Designing a minibinder against a cytoplasmic protein from Eubacteriales

An exposed β-strand poses a particular chemical problem. Its backbone offers hydrogen bonds that almost any sequence could accept, while its side chains, here a mixture of aromatic, polar and charged groups, need suitable neighbours. The target was a cytoplasmic protein from Eubacteriales, possibly a single domain of it, and the binder was a 75-residue minibinder. All structures were computed, and every outcome reflects a prediction about the interface rather than a measurement.

Target sequence: MADLENMAFLKLRPVSDTRLTEQVTPLLCPGEKIVQQYQGIRDGVLFTDRRIIAVNTQGFTGRKKAFVAMPYSRIQAYSIESAGVIDFDSEVRIWLAGLGMATFELVAGADIFALARLIGSGVPT

Starting binder sequence: MEEIKLGNLRLRIIERNGKLYLEAYDENAPDESSKFLFKAEIREYRIERLSDNILDVYMRTPKGRLIFLRLRASQ

Modelled complex:
């Protein structure tokens, strides 16, 4: 069961390796594209053109994965906090109607404005 | 004190003890733990209504950090 109440994804660093992509590819809709990928302490976070997908490793062997999808169209509110310069950590918070809040801590180097535009572009037509 | 309504959402600007705060909450939230979407002490702010159901809020904290908040009310 997916539960977003006060979920936190810490120390997210931009990554370009294929490990996260391979894990989520079977879950993608036709034509859905991965736009950015981040690797945190124990979580991978992918931003697609439609949603945020979080991948969490579970179990003692690390063979179990939990996937949480957070569609941009379900975001009731989101906030972005930054120092105004790219050298400092930034924080993105989202509130999903009926699911709760998720917090994403991005380390320096993340293109936070591109993420803001991506999240904001998810308004249903 | 100033309040802006956006469907069931409320955005409030509050002055307490010489400090300025911005709060967003859902008036119809089922309990207190889920009522507030956003709270922050701020130094300055600007509110921009994009449509009947979308507000963009630009804020600067007392320490100079920038905060952008978008609120979207359901229909």
């Amino acid at each position: 069961m997916a539960d977003l109440e006060n979920m936190a994804f810490l120390k997210l660093r931009p990554v370009s390796d294929t490990r996260l992509t391979e894990q989520v590819t079977p879950l993608l809709c036709p034509g859905e594209k991965i736009v950015q990928q981040y690797q945190g302490i124990r979580d991978g976070v992918l931003f697609t053109d439609r949603r945020i997908i979080a991948v969490n490793t579970q179990g003692f062997t690390g063979r179990k994965k939990a996937f949480v999808a957070m569609p941009y169209s379900r975001i009731q509110a989101y906030s972005i906090e930054s120092a105004g310069v790219i050298d400092f950590d930034s924080e993105v918070r989202i509130w999903l109607a009926g699911l709760g809040m998720a917090t994403f801590e991005l380390v320096a180097g993340a293109d936070i404005f591109a993420l803001a535009r991506l999240i904001g572009s998810g308004v249903p037509t | 004190m100033e309040e802006i309504k956006l469907g069931n959402l409320r955005l409030r600007i509050i002055e307490r003890n010489g400090k300025l705060y911005l709060e967003a909450y859902d008036e119809n939230a089922p309990d207190e733990s889920s009522k507030f979407l956003f709270k922050a002490e701020i130094r300055e702010y600007r509110i921009e209504r994009l449509s009947d159901n979308i507000l963009d809020v630009y804020m600067r904290t007392p320490k100079g950090r920038l905060i952008f908040l978008r609120l979207r009310a359901s229909q």

At the start, the binder's seventh strand paired with the target strand running from Q76 to S82. Binder residues L66, F68, R70 and R72 made backbone hydrogen bonds to target S82, I80, Y78 and Q76, respectively. From the fourth strand, binder L37 and F38 lay against target W95. Each step applied mutations to the working design, meaning the best one so far, and was compared with it.

Step 1. L66->I together with L69->I ranked worse. Binder L66 had hydrogen-bonded through its backbone to target S82, and L69 had rested on target S79. The variant could not be placed on the target with confidence, so its contacts were unknown. Isoleucine branches closer to the backbone than leucine and might have fitted poorly at either position.

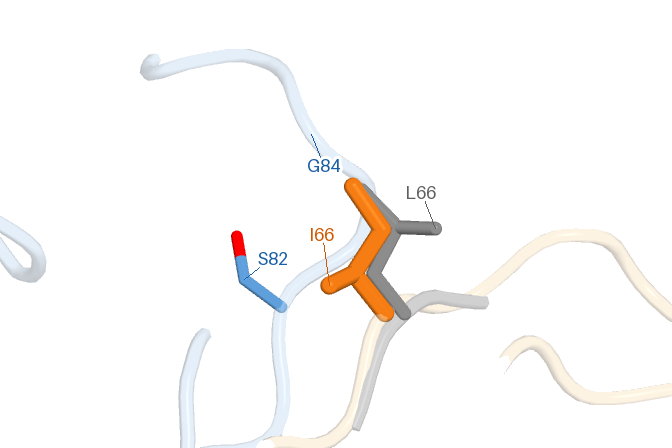
L66->I near target S82 and G84, with the old side chain in gray, the new one in orange and target residues in blue. In every panel, a dashed line is a polar contact in that particular model; the description keeps to bonds found in a majority of the models.

Step 2. With F38->K and L69->H, the design ranked far worse. Binder F38 had covered target S79 and W95, and L69 had also touched S79. No reliable complex emerged. Putting charged and polar groups in place of two hydrophobic ones plausibly spoiled this patch, although their effects could not be separated.

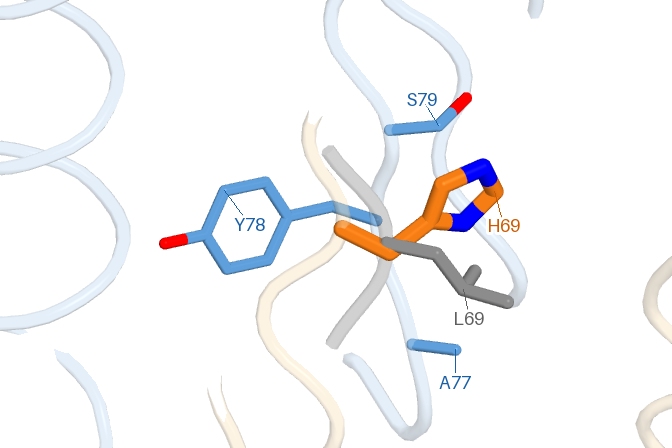
L69->H beside target A77, Y78 and S79.

Step 3. The pair I67->H and R70->V ranked worse. In the seventh strand, I67 had leaned on target E81, while R70 both paired with and lay against target Y78. The new arrangement was uncertain. Valine keeps the backbone groups but lacks arginine's reach along an aromatic ring, one possible cost alongside the added polarity at position 67.

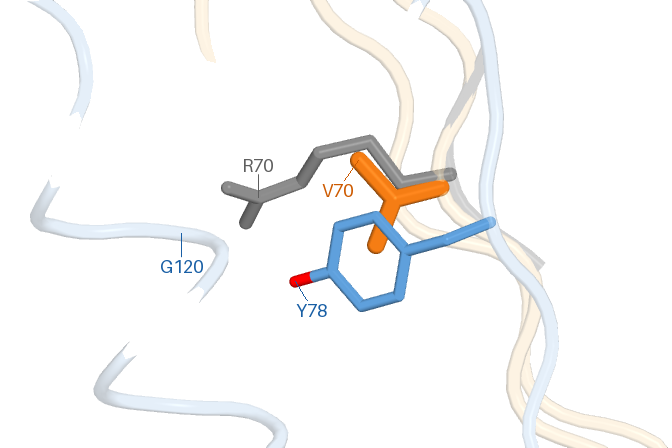
R70->V with target Y78 and G120.

Step 4. Combining I67->V with R72->E ranked far worse. The first mutation trimmed the side chain touching target E81, and the second reversed the charge of the residue paired with target Q76. Charge reversal was the more drastic chemistry, but without a dependable model neither mutation could be singled out.

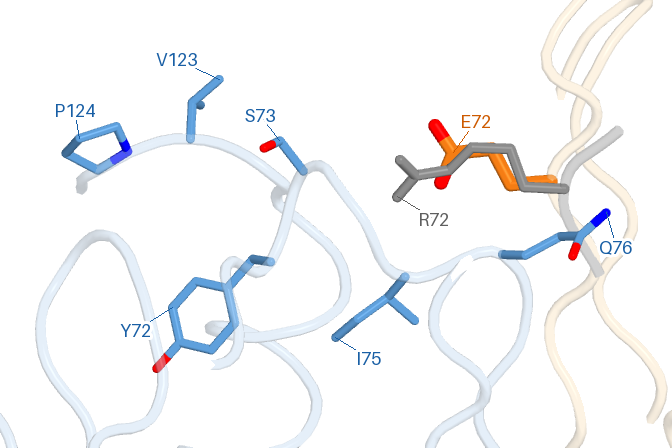
R72->E among target Y72, S73, I75, Q76, V123 and P124.

Step 5. F36->Y plus I67->A ranked worse. Binder F36, in a loop, had only grazed target W95, whereas alanine removed most of the side chain that met target E81. Again the complex was poorly defined. Every replacement of I67 had accompanied a decline, though always with a second mutation.

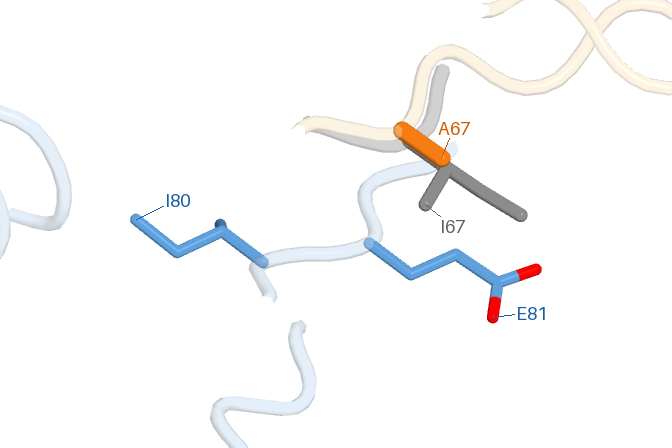
I67->A next to target I80 and E81.

Step 6. The variant carrying R65->K and F68->I ranked far worse. Binder R65 had formed a salt bridge with target E81 and lain along E81, S82 and A83; F68 had touched target Y78. No trustworthy placement was found. Lysine retains the charge without arginine's broad hydrogen-bonding group, and isoleucine lacks the aromatic ring, so either loss could have mattered.

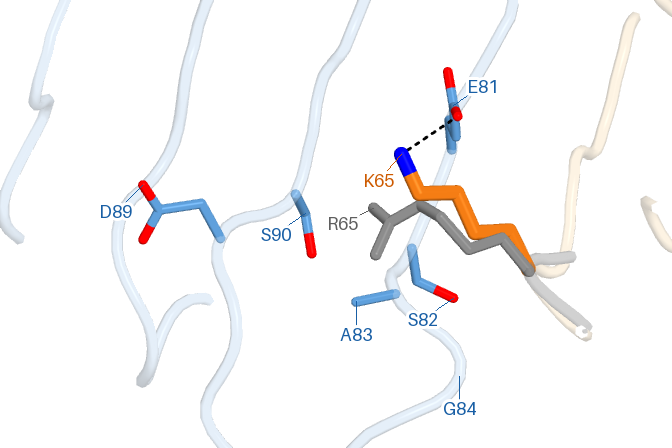
R65->K near target E81, S82, A83 and D89.

Step 7. L37->I with L69->N also ranked far worse. Binder L37 had contacted target Q76 and W95, with a backbone hydrogen bond to W95. Asparagine put a polar amide where L69 had met target S79. The prediction settled on no clear complex, leaving both altered branching and added polarity as candidate causes.

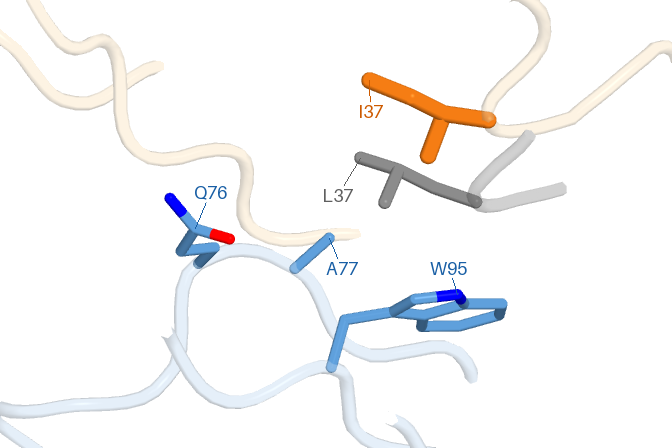
L37->I beside target Q76, A77 and W95.

Step 8. On its own, L69->R ranked far worse. The leucine had sat against target S79, and the arginine variant had no credible docked structure. This isolated position 69 as sensitive. A long, charged side chain probably suited the space poorly, and the earlier isoleucine, histidine and asparagine variants were consistent with a need for both leucine's shape and its hydrophobicity.

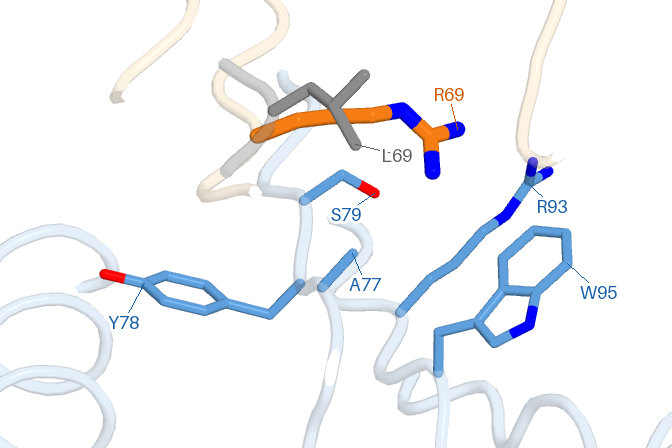
L69->R with target A77, Y78, S79, R93 and W95.

Step 9. L66->I alone ranked about the same, and the working design was retained. The backbone hydrogen bond to target S82 survived, as expected of a bond that does not involve the side chain. Binder I54 gained contact with target T125, and binder R72 bonded to the backbone of target S73, without evident benefit. In hindsight, L69->I was the likelier culprit in step 1.

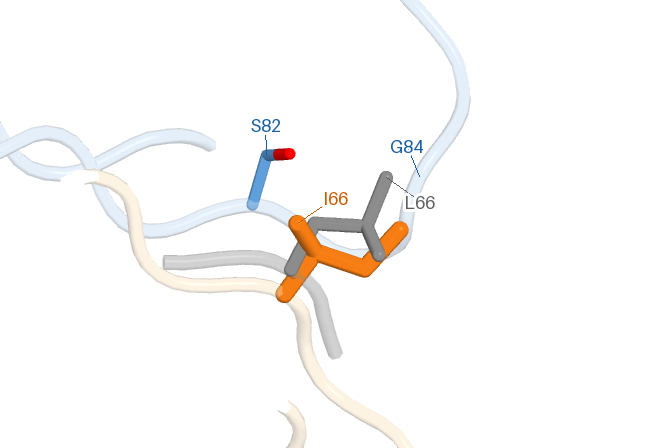
L66->I near target S82 and G84.

Step 10. R65->Q left the design ranking worse. Glutamine can form hydrogen bonds but, being neutral, cannot reproduce arginine's salt bridge to target E81. That was a reasonable explanation, although the model was too uncertain to show where the glutamine went.

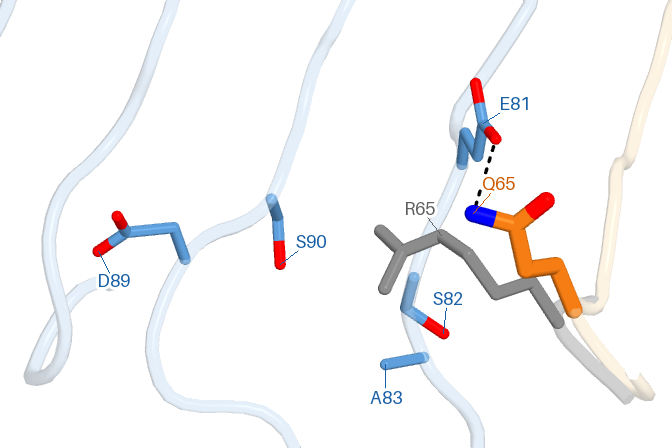
R65->Q beside target E81, S82, A83 and D89.

Step 11. L66->Y and S74->L together ranked better and became the working design. Binder Y66 kept the backbone bond to target S82 and added packing on target A83 and G84, small loop residues that leave room for a flat ring. In a binder loop, L74 reached target Q76, where serine had made no steady contact. Either addition, or both, could have helped.

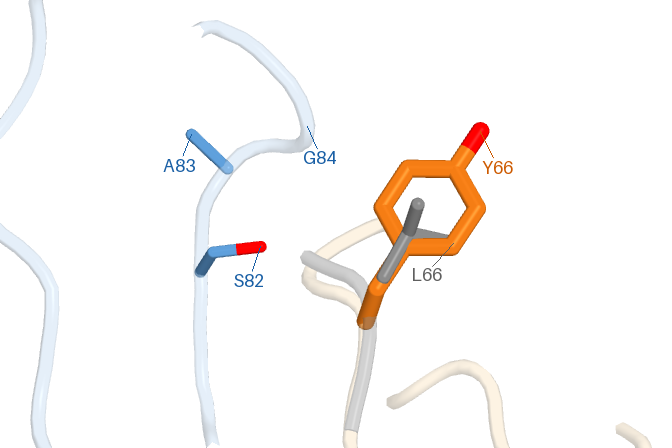
L66->Y against target S82, A83 and G84.

Step 12. R65->L ranked worse. Arginine had touched target E81 and S82; leucine touched E81 and A83 but could form no salt bridge. Nonpolar contact apparently did not make up for the charge pair.

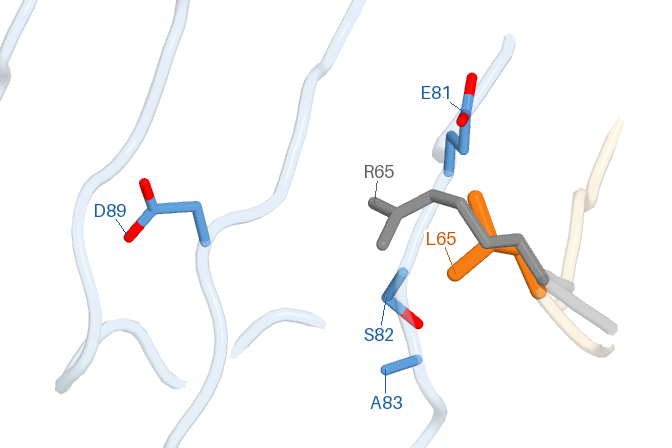
R65->L with target E81, S82, A83 and D89.

Step 13. The aromatic substitution R65->F ranked worse as well. Phenylalanine contacted only target A83, giving up E81 and S82, and binder L37 lost its backbone hydrogen bond to target W95. Three different neutral replacements had now fallen short, supporting a role for the positive charge at binder position 65.

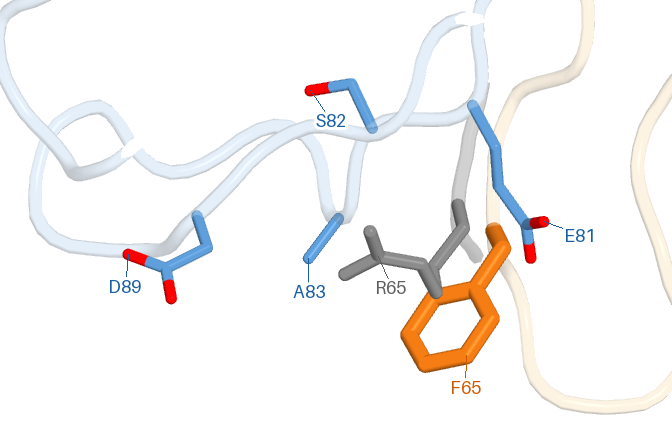
R65->F near target E81, S82, A83 and D89.

Step 14. With L22->V and L37->M the design ranked better, and both mutations were carried forward. Binder position 22, in the third strand, had no steady target contact before or after. M37 lay on target A77 and W95, giving up leucine's Q76 contact and backbone bond, while binder L71 also reached A77. Flexible methionine may have fitted this surface better, but an indirect contribution from V22 could not be excluded.

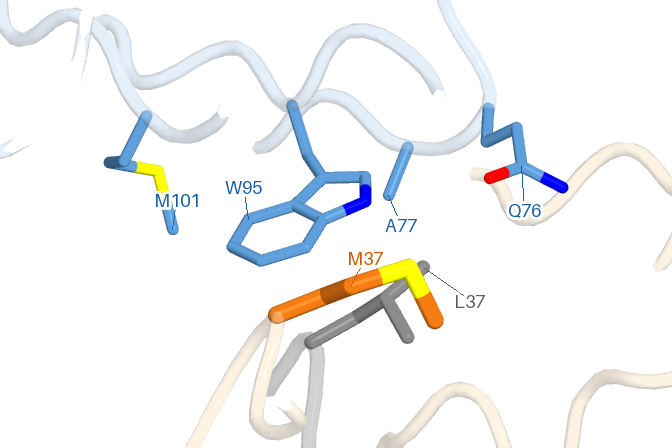
L37->M among target Q76, A77, W95 and M101.

Step 15. Truncation by R72->A ranked worse. Alanine preserved the backbone pairing with target Q76 but lost arginine's hydrogen bond to the backbone of target G122 and its contact with target V123. Binder L71 also left target A77. Strand pairing was thus probably only part of what R72 contributed.

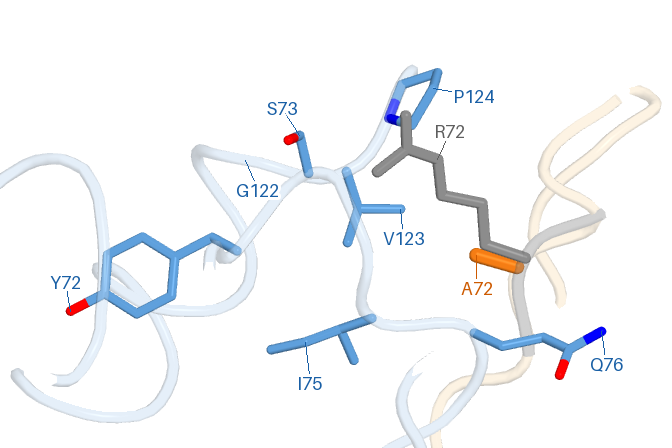
R72->A with target Q76, G122, V123 and neighbouring residues.

Step 16. L74->R ranked about level with the working design and was not kept. Binder L74 had touched target R74 and Q76, whereas the new arginine made no lasting contact. Those leucine contacts therefore seemed dispensable, hinting that Y66 had mattered more in step 11.

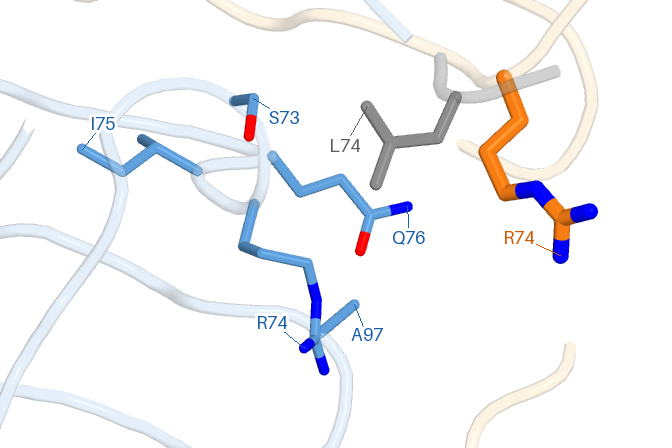
Binder L74->R near target S73, R74, I75, Q76 and A97.

Step 17. M37->F left the ranking essentially unchanged, so methionine stayed. Phenylalanine covered the same target residues, A77 and W95. Binder L9 gained contact with W95, while binder L71 lost A77. The site appeared to accept either a flexible or an aromatic hydrophobic group.

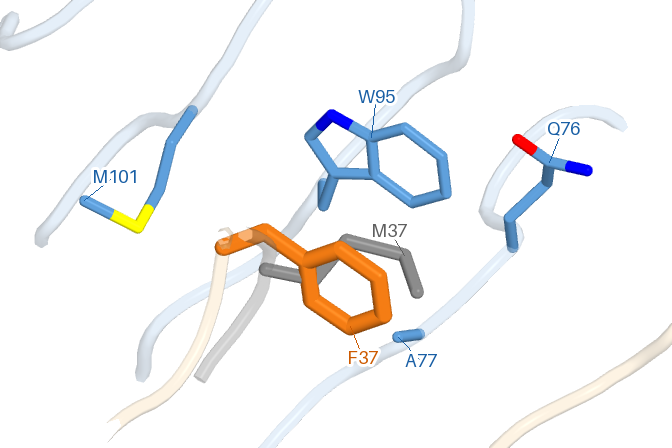
M37->F beside target Q76, A77, W95 and M101.

Step 18. N8->Y ranked better and entered the working design. The loop asparagine had made no steady target contact, but the longer tyrosine hydrogen-bonded to target Q76. Binder D26 also bonded to Q76, M37 packed against it, and F38 gained contact with target W95, although L71 lost target A77. The glutamine's amide can both donate and accept hydrogen bonds, and supplying it with partners probably explained the gain.

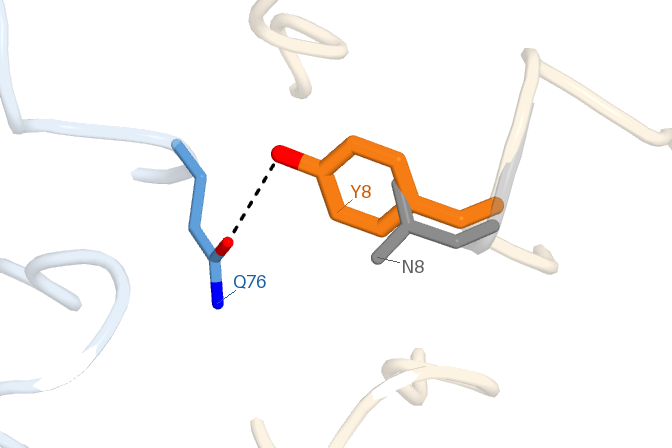
N8->Y with target Q76.

Step 19. Y25->F ranked about the same and was not adopted. Neither side chain at this third-strand position engaged the target steadily, so the hydroxyl apparently contributed little to the interface.

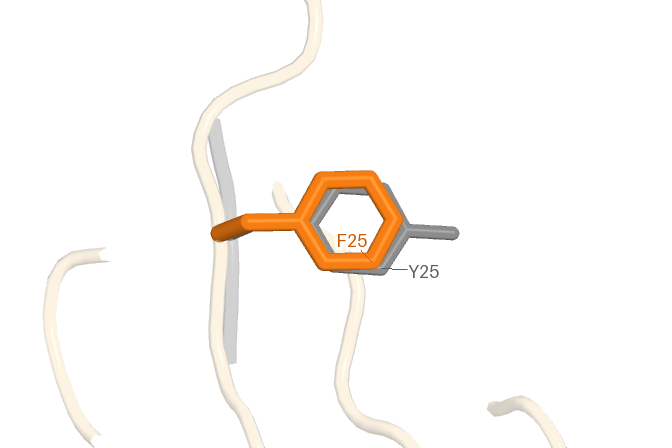
Y25->F, with no target residue close enough to be drawn.

The best design was the one from step 18, carrying N8->Y, L22->V, L37->M, L66->Y and S74->L. It ranked far better than the start, and its interface was predicted with confidence.

Final binder sequence: MEEIKLGYLRLRIIERNGKLYVEAYDENAPDESSKFMFKAEIREYRIERLSDNILDVYMRTPKGRYIFLRLRALQ

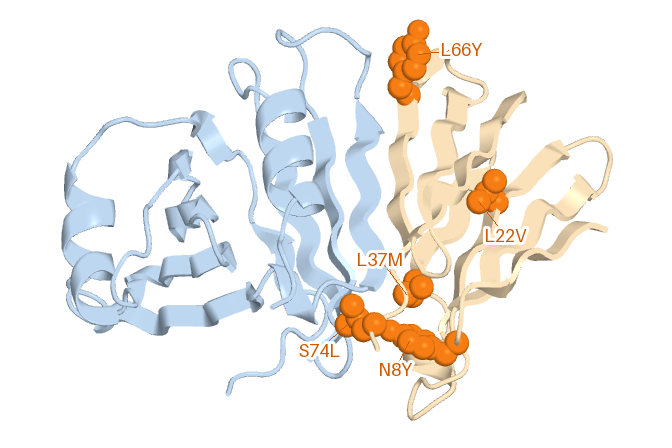
The whole final complex, with the target pale blue, the binder pale orange and side chains that differ from the start as orange spheres.

For this target, the predictions favored a binder strand paired along target Q76 to S82, with long, positively charged side chains at both ends. In the final model, binder R65 formed a salt bridge with target E81 and bonded to the backbone of target D89, while binder R72 bonded to the backbones of target Y72 and I75. Between them, leucine was favored at position 69, against target S79. Retaining binder I67 by target E81, and F68 and R70 on target Y78, also looked prudent, though these were changed only in pairs.

Around that strand, the models favored hydrogen-bonding partners for target Q76, supplied by binder Y8 and D26. With less certainty, they favored tyrosine at binder position 66 over target A83 and G84, and hydrophobic cover for target W95 from methionine or phenylalanine at 37 alongside F38. Binder positions 25 and 74 tolerated the changes tried. The predictions argued against neutral residues at 65, shortening or reversing the charge of 72, and charged, polar or β-branched residues at 69, with the clearest evidence there against arginine.